# Nanobody edits against a bacterial ASCH domain-containing protein

Target sequence: MASEPPERGLLIREPYATYLVSGQKRWELRRYPTQVRGRVGIVSRRGWIGTAVLHEVLGPFTLEQLSRPEAQRLHRADPRFLHAYAKGQPLYVWVFTEPEAFETPVPLARPPGSMVWVRLREALPDRCHSPSSPSDEAATPQSPPADEWQ

Starting nanobody, numbered sequentially along the chain: AVQLQASGGGFVQPGGSLRLSCAASGFAFYANSMGWFRQAPGKEREFVSYIIIALVITYYADSVKGRFTISRDNSKNTVYLQMNSLRAEDTATYYCAKTYRKSYGSFEPGAAYWGQGTQVTVSS

Predicted structure:
């Protein structure tokens, strides 16, 4: 049976969102852990560009540990941006697997402001006419503000 | 699906050695962390050792530090626990698990996947 869209999408700046849906990046670095697991959408300035499975959360790790070649190959972060983002603090690793990239991004009506998670079913144009408003517990309680890498 | 298969248990005399193996599948092995836990009869399951596979960062419970060594083989998607200088109190069912750590400075077992256990019995 064709699957419905994931309930939520993770906001990630480019090029890291593209790296993640292509499988070139497996480690997303964040200042906070999350309880969210399973398949999520991946969203960037290009729109909804694919999906991946949020498999596990590791860490936290120091910048020194994350700067080693073995970690660099997994997170693909530009070292200068990583240094500025961490500000001397350790970071959590959100481990992604099973990436799926769309050939063409799906346009989204994203809410304004700083967000980590987007409620995809509410943001998709084909579903905007429904008055139903599903309750999504995972988008709010534990996720940090929108991508601090900006 | 995540599958974890622990093996290598057995009977051994005090002071002896055993090597446990945990073959893993269903996830990107090298991007994850794994650990060993044990449970003696009538006791709660307790942490033994943990490895961040890509970084080869290891951690041990105080009761096994210096005697046990965790390692991995990326080509076989396998984690090992080398147990030396075994004691009667090391008798337990040993479990491997896919692990995580939610907060800085401490480790606790997540809701991660658990392998079937392998029995280690240390007796004279």
């Amino acid at each position: 049976m064709a699957s419905e869209p994931p309930e939520r999408g993770l906001l990630i700046r480019e090029p890291y969102a593209t790296y993640l849906v292509s499988g070139q990046k497996r480690w997303e670095l964040r200042r906070y852990p999350t309880q969210v697991r399973g398949r999520v959408g991946i969203v960037s300035r290009r729109g909804w560009i694919g999906t991946a499975v949020l498999h596990e959360v590791l860490g936290p790790f120091t910048l020194e540990q994350l700067s080693r070649p073995e970690a660099q190959r997994l997170h693909r972060a530009d070292p200068r941006f990583l240094h500025a983002y961490a500000k001397g603090q350790p970071l959590y690793v959100w481990v992604f697997t099973e990436p799926e990239a769309f050939e063409t991004p799906v346009p989204l009506a994203r809410p304004p402001g700083s967000m980590v998670w987007v409620r995809l079913r509410e943001a998709l144009p084909d579903r905007c006419h429904s008055p139903s408003s599903p309750s999504d517990e995972a988008a709010t309680p534990q996720s940090p503000p929108a991508d601090e890498w900006q | 699906a995540v599958q974890l298969q622990a093996s290598g248990g057995g009977f051994v005399q005090p002071g002896g050695s055993l090597r446990l193996s945990c073959a893993a599948s269903g996830f990107a092995f090298y991007a994850n962390s794994m650990g060993w836990f044990r449970q003696a009869p009538g006791k709660e399951r307790e942490f033994v050792s943990y490895i961040i596979i890509a970084l080869v960062i290891t951690y041990y419970a105080d009761s096994v530090k210096g005697r046990f060594t965790i390692s991995r083989d990326n080509s076989k998607n396998t984690v090992y626990l080398q147990m030396n200088s075994l004691r009667a109190e090391d008798t337990a069912t040993y479990y491997c698990a896919k692990t995580y750590r939610k907060s800085y400075g401490s480790f606790e077992p997540g809701a991660a996947y658990w392998g079937q256990g392998t029995q280690v019995t240390v007796s004279s």

All structures and binding effects described here were predicted by computation, and none was measured in an experiment.

## CDR2 and the patch around target W27 and F61

The first mutant was L55E/R101H. Binder L55, in CDR2, lay against target W27, F61, R68 and A71 and made a backbone hydrogen bond to R68. Binder R101, in CDR3, hydrogen-bonded to the backbone of target G59. The predicted binding call for the pair was a loss, so the starting design remained the parent sequence. No reliable bound structure emerged. A charge on a largely nonpolar patch was a plausible cause, but the two edits could not be separated.

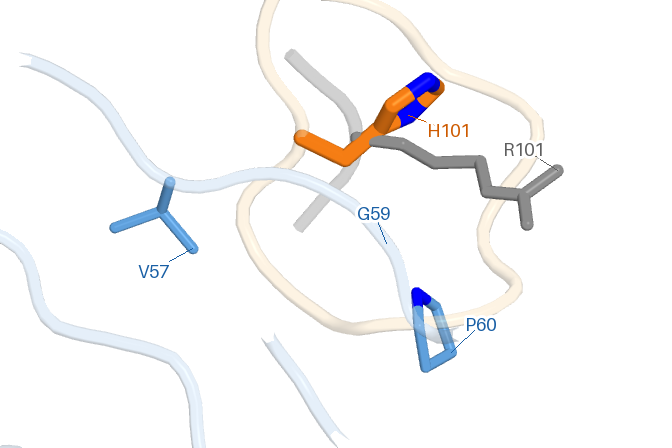
R101H laid onto the parent's pose near target V57, G59 and P60, with the old side chain gray, the new one orange and target residues blue. In every panel, a dashed line is a polar contact in that particular model; a bond that most other predictions lack is treated as absent in the text.

L55W placed a much larger side chain where the binder's leucine had met target W27, F61, R68 and A71. Binding dropped, per the model, and the edit was discarded. The tryptophan could not be placed with confidence. Hydrophobicity alone was apparently not enough, perhaps because the indole ring was too bulky for a space that accommodated leucine.

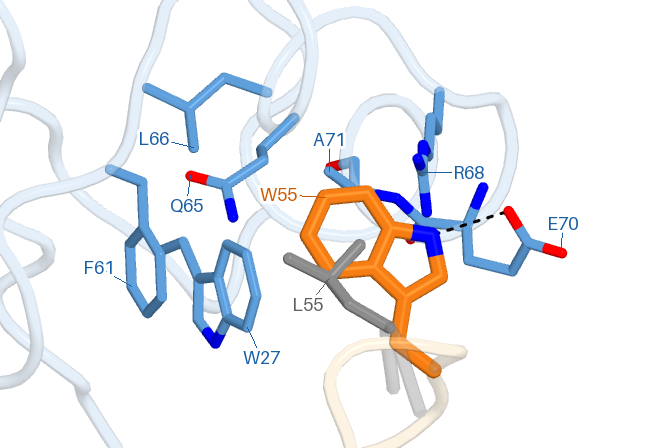
L55W among target residues including W27, F61, R68 and A71.

S33M/I52F enlarged two binder residues: S33 in CDR1, which grazed target L58, and I52 in CDR2, which rested on target F61. The pair weakened predicted affinity and was not kept. Its binding geometry was uncertain. Crowding near target L58 and F61 was a reasonable guess, and either edit could have caused it.

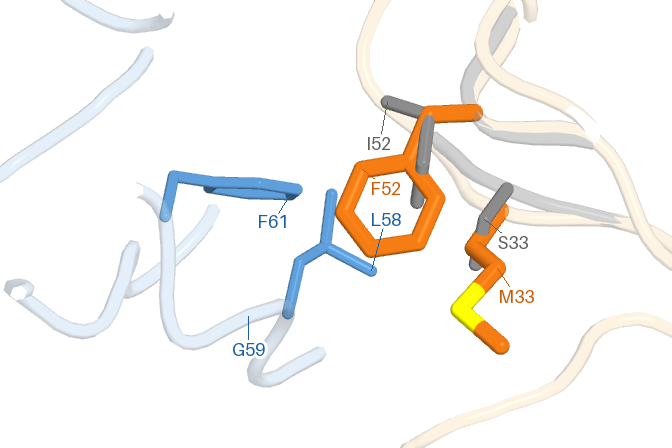
S33M/I52F laid onto the parent's pose beside target L58, G59 and F61.

L55E/A112E introduced two acids. One replaced the binder leucine on the target's W27/F61 patch, and the other a CDR3 alanine that only brushed target E56. As far as modelled binding went, the pair was detrimental, and the parent sequence stood. There was no dependable pose to inspect. Both mutants carrying L55E had fared worse, consistent with a cost for burying a carboxylate, although repulsion between binder E112 and target E56 could also have contributed.

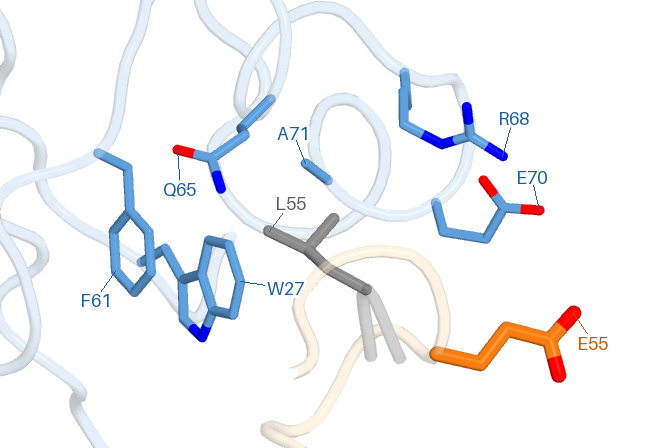
L55E with target W27, F61, Q65, R68, E70 and A71.

## CDR3 near target V57 and CDR1 near target R26

R101L removed the CDR3 arginine that hydrogen-bonded to the backbone of target G59. The prediction suggested a more potent binder, and this mutant became the parent sequence. Binder L101 nestled against target P33, V57 and Y92, and its backbone hydrogen-bonded to that of V57. Elsewhere, binder L55 stopped packing against target R68. Proline, valine and a tyrosine ring offer a largely nonpolar surface, which probably suited a shorter, uncharged side chain and let the two backbones meet.

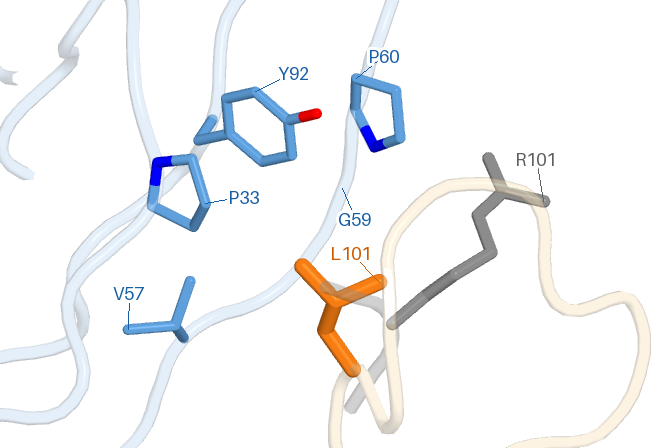
R101L with target P33, V57, G59, P60 and Y92.

A28I enlarged a CDR1 alanine that was in marginal contact with target R26. The variant's computed affinity was roughly maintained, and the edit was not carried forward. Binder I28 did lie more fully against target R26, so an added contact did not necessarily bring a predicted benefit.

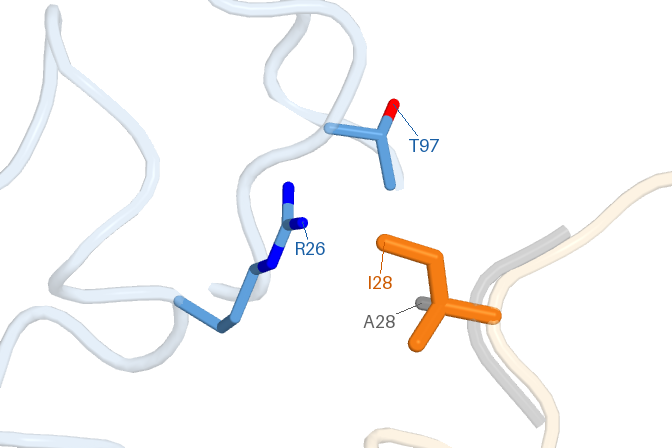
A28I beside target R26 and T97.

Y30I/Y100F replaced two binder tyrosines. Y30, in CDR1, hydrogen-bonded to target R26 and leaned on L74, while Y100, in CDR3, lay against target E56. The predicted call was essentially no change, and the parent sequence was retained. Binder I30 met target E70 and L74, and F100 stayed on target E56. Binder L55 lost target A71, and binder L101 lost both target Y92 and the backbone bond to V57. Neither tyrosine hydroxyl seemed essential, though opposing effects of the edits might have cancelled.

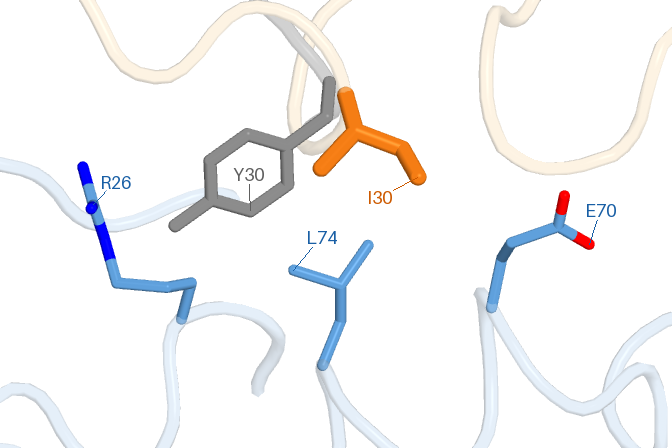
Y30I with target R26, E70 and L74.

A28D/A54R put charges in place of two binder alanines: A28, at the fringe of target R26, and A54 in CDR2, which sat against target W27. Modelled binding fell steeply, and the pair was set aside. No trustworthy complex was obtained. A long, charged arginine may have been unable to fit where a methyl group met the tryptophan ring, but the aspartate's share was unknown.

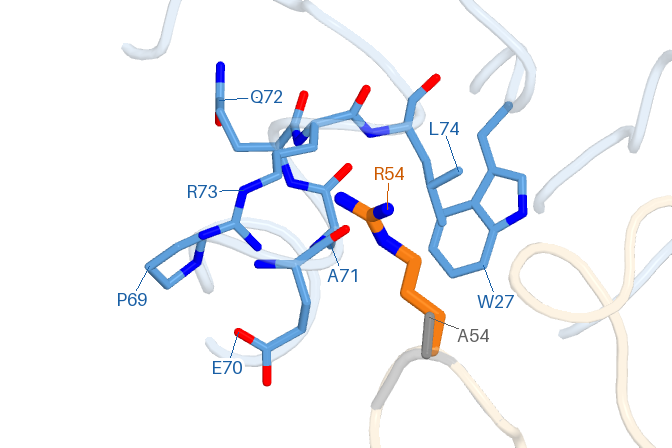
A54R laid onto the parent's pose near target W27 and residues P69 to L74.

Y104I/F107R changed two CDR3 aromatics. Binder Y104 only skimmed target Y92, and F107 had no persistent target contact. The pair greatly improved predicted affinity and joined R101L in the parent sequence. Binder I104 settled onto target P33, whereas R107 still had no steady partner. The branched aliphatic side chain may have fitted the proline ring better, extending the patch used by binder L101. Arginine could also have affected the loop's shape or charge, so neither edit could take the credit alone.

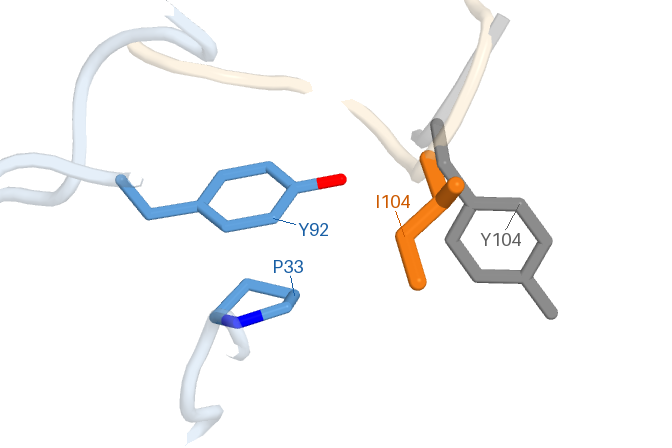
Y104I beside target P33 and Y92.

A28I was then made in this new parent sequence, where binder A28 lightly touched target R26 and T97. For computed binding it was strongly detrimental, and it was dropped. Binder I28 again pressed against target R26. Binder A31 gained contact with target L74, I52 with target L58, and Y100 made a backbone hydrogen bond to target E56, while binder L55 lost target A71. These shifts hinted at a reseated binder but did not explain the size of the loss. An edit predicted to be neutral in one background was costly in another.

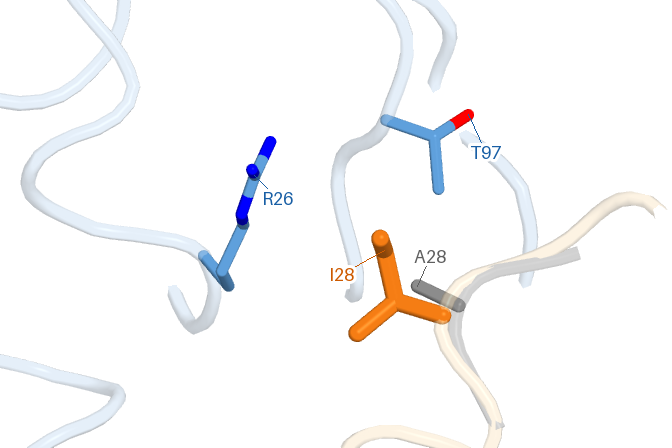
A28I with target R26 and T97.

## The rim of the interface and target W27

A112D added an acid at a CDR3 position that had no stable contact with the target. By the prediction, it rendered the binder far less potent than the parent sequence, which was kept. The bound arrangement was unresolved, so contacts offered no explanation. Aspartate might have disturbed the loop or been repelled by target E56, which would also fit the earlier mutant containing A112E.

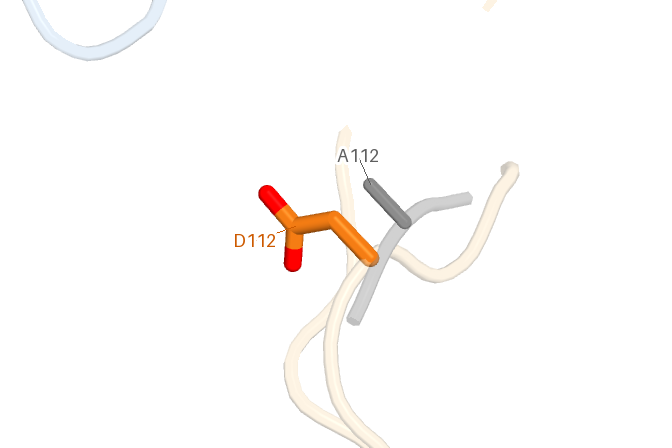
A112D, with no target residue near enough to be drawn.

A54V added two methyl groups to the CDR2 alanine resting on target W27. The variant's expected affinity decreased sharply, and alanine was retained. No pose could be assigned with confidence. Together with the mutant containing A54R, this suggested very little room beside the tryptophan, even for a modest nonpolar branch.

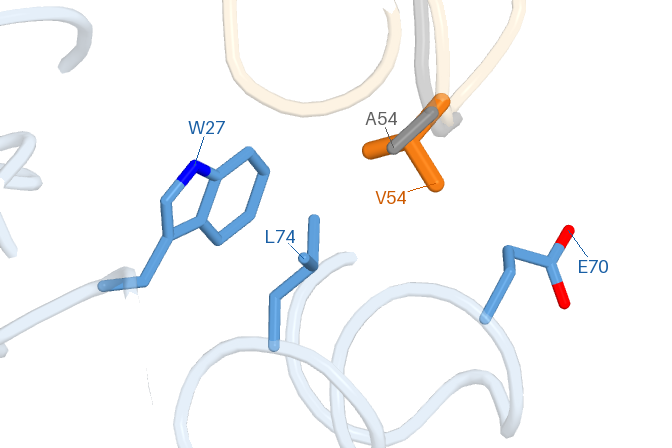
A54V with target W27, E70 and L74.

## CDR1 and CDR3 along target H55 to P60

Y30N/N32Y exchanged two residue types within CDR1. Binder Y30 lay on target L74, and N32 made glancing contacts with target H55, E56, L58 and V95. The modelled call was a large loss, leaving the parent sequence unchanged. The mutant gave no reliable structure of the complex. Since isoleucine had been tolerated at position 30 in another pair, asparagine may have been too small and polar to cover target L74. Alternatively, tyrosine at 32 may have crowded the target's strands.

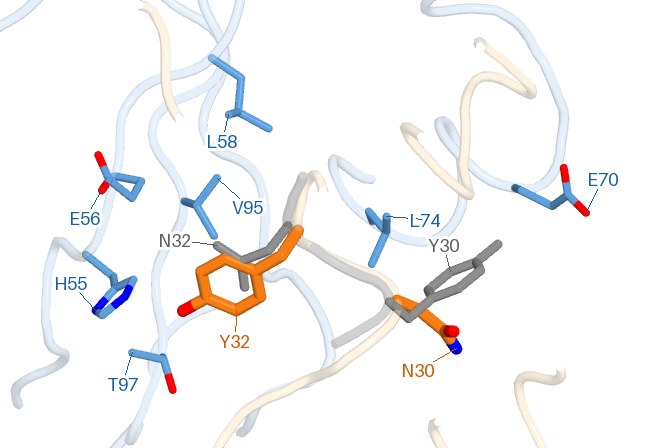
Y30N/N32Y among target residues including H55, E56, L58, L74 and V95.

F27S removed a CDR1 ring that had only slight contact with target H55. It greatly weakened predicted affinity and was not adopted. Binder S27 had no lasting target contact, and binder L101 came away from target P33. The phenylalanine's direct contact seemed too slight to account for this. An aromatic residue here often supports the CDR1 fold in nanobodies, so the effect may have been indirect.

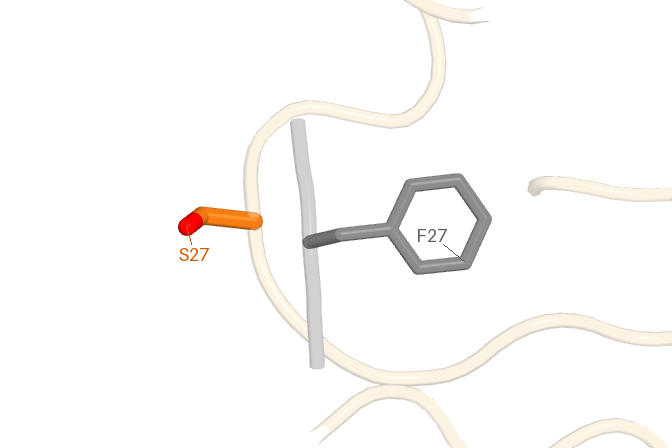
F27S with the parent binder laid onto the mutant's pose and no target residue near enough to be drawn.

Y100N/L101H altered adjacent CDR3 residues. Binder Y100 lay against target E56, while L101 touched target P33, V57 and Y92 and shared a backbone hydrogen bond with V57. The pair improved predicted affinity and was carried forward. Binder N100 stayed on target E56, and H101 kept the leucine's contacts while adding target L58 and G59. Binder K102 gained packing on target P60 and a backbone-to-backbone hydrogen bond with G59. In exchange, binder L55 and I57 left target F61, and binder K98 lost its hydrogen bond to target H55.

Closer pairing of CDR3 with the target's backbone probably outweighed those losses, though neither edit was tested alone. Histidine at 101 had also appeared in L55E/R101H, whose predicted loss may therefore have come from the glutamate or the different background.

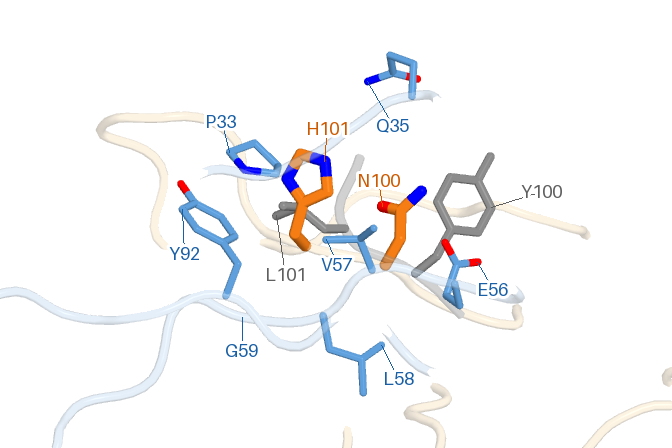
Y100N/L101H among target residues including P33, E56, V57, L58, G59 and Y92.

## The interface as a whole

The best design differed from the start by Y100N/R101H/Y104I/F107R and was predicted to bind far better, with a confidently modelled interface.

Its sequence: AVQLQASGGGFVQPGGSLRLSCAASGFAFYANSMGWFRQAPGKEREFVSYIIIALVITYYADSVKGRFTISRDNSKNTVYLQMNSLRAEDTATYYCAKTNHKSIGSREPGAAYWGQGTQVTVSS

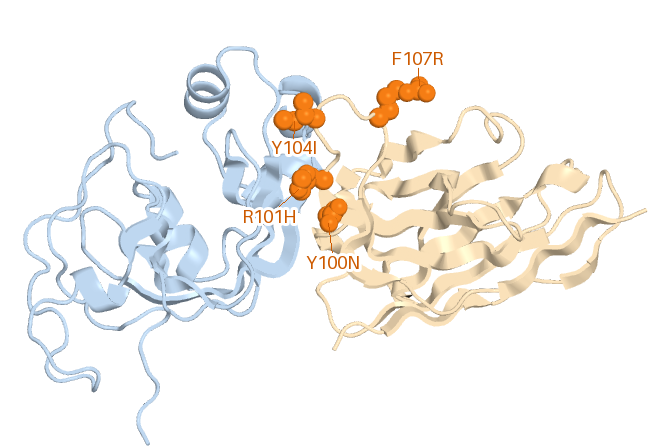
The final complex, with the target pale blue, the binder pale orange and the side chains that differ from the start as orange spheres.

The predictions favored a CDR3 running along target H55 to P60. Binder K98 formed a salt bridge with target E56, and the backbones of binder 101 and 102 paired with target V57 and G59. Position 101 did best with a medium-sized side chain against target P33, V57 and Y92: leucine, or histidine together with N100. Position 100 did not need a ring. Isoleucine at 104, on target P33, was favored in combination with R107.

In the other loops, the predictions favored keeping nonpolar contacts at their existing size: binder L55 against target W27, E70 and A71, I52 on target F61, and a small alanine at 54. Binder I57 rested on target Q65, the A31 backbone bonded to target W27, and position 30 covered target L74 with tyrosine or, in one paired mutant, isoleucine.

The clearest things to avoid were extra bulk at binder 54 or 55, an acid at 112, and serine in place of F27. Isoleucine at 28 was neutral at best. Glutamate at 55, aspartate at 28, asparagine at 30 and larger residues at 32, 33 or 52 were also disfavored, although only as members of pairs.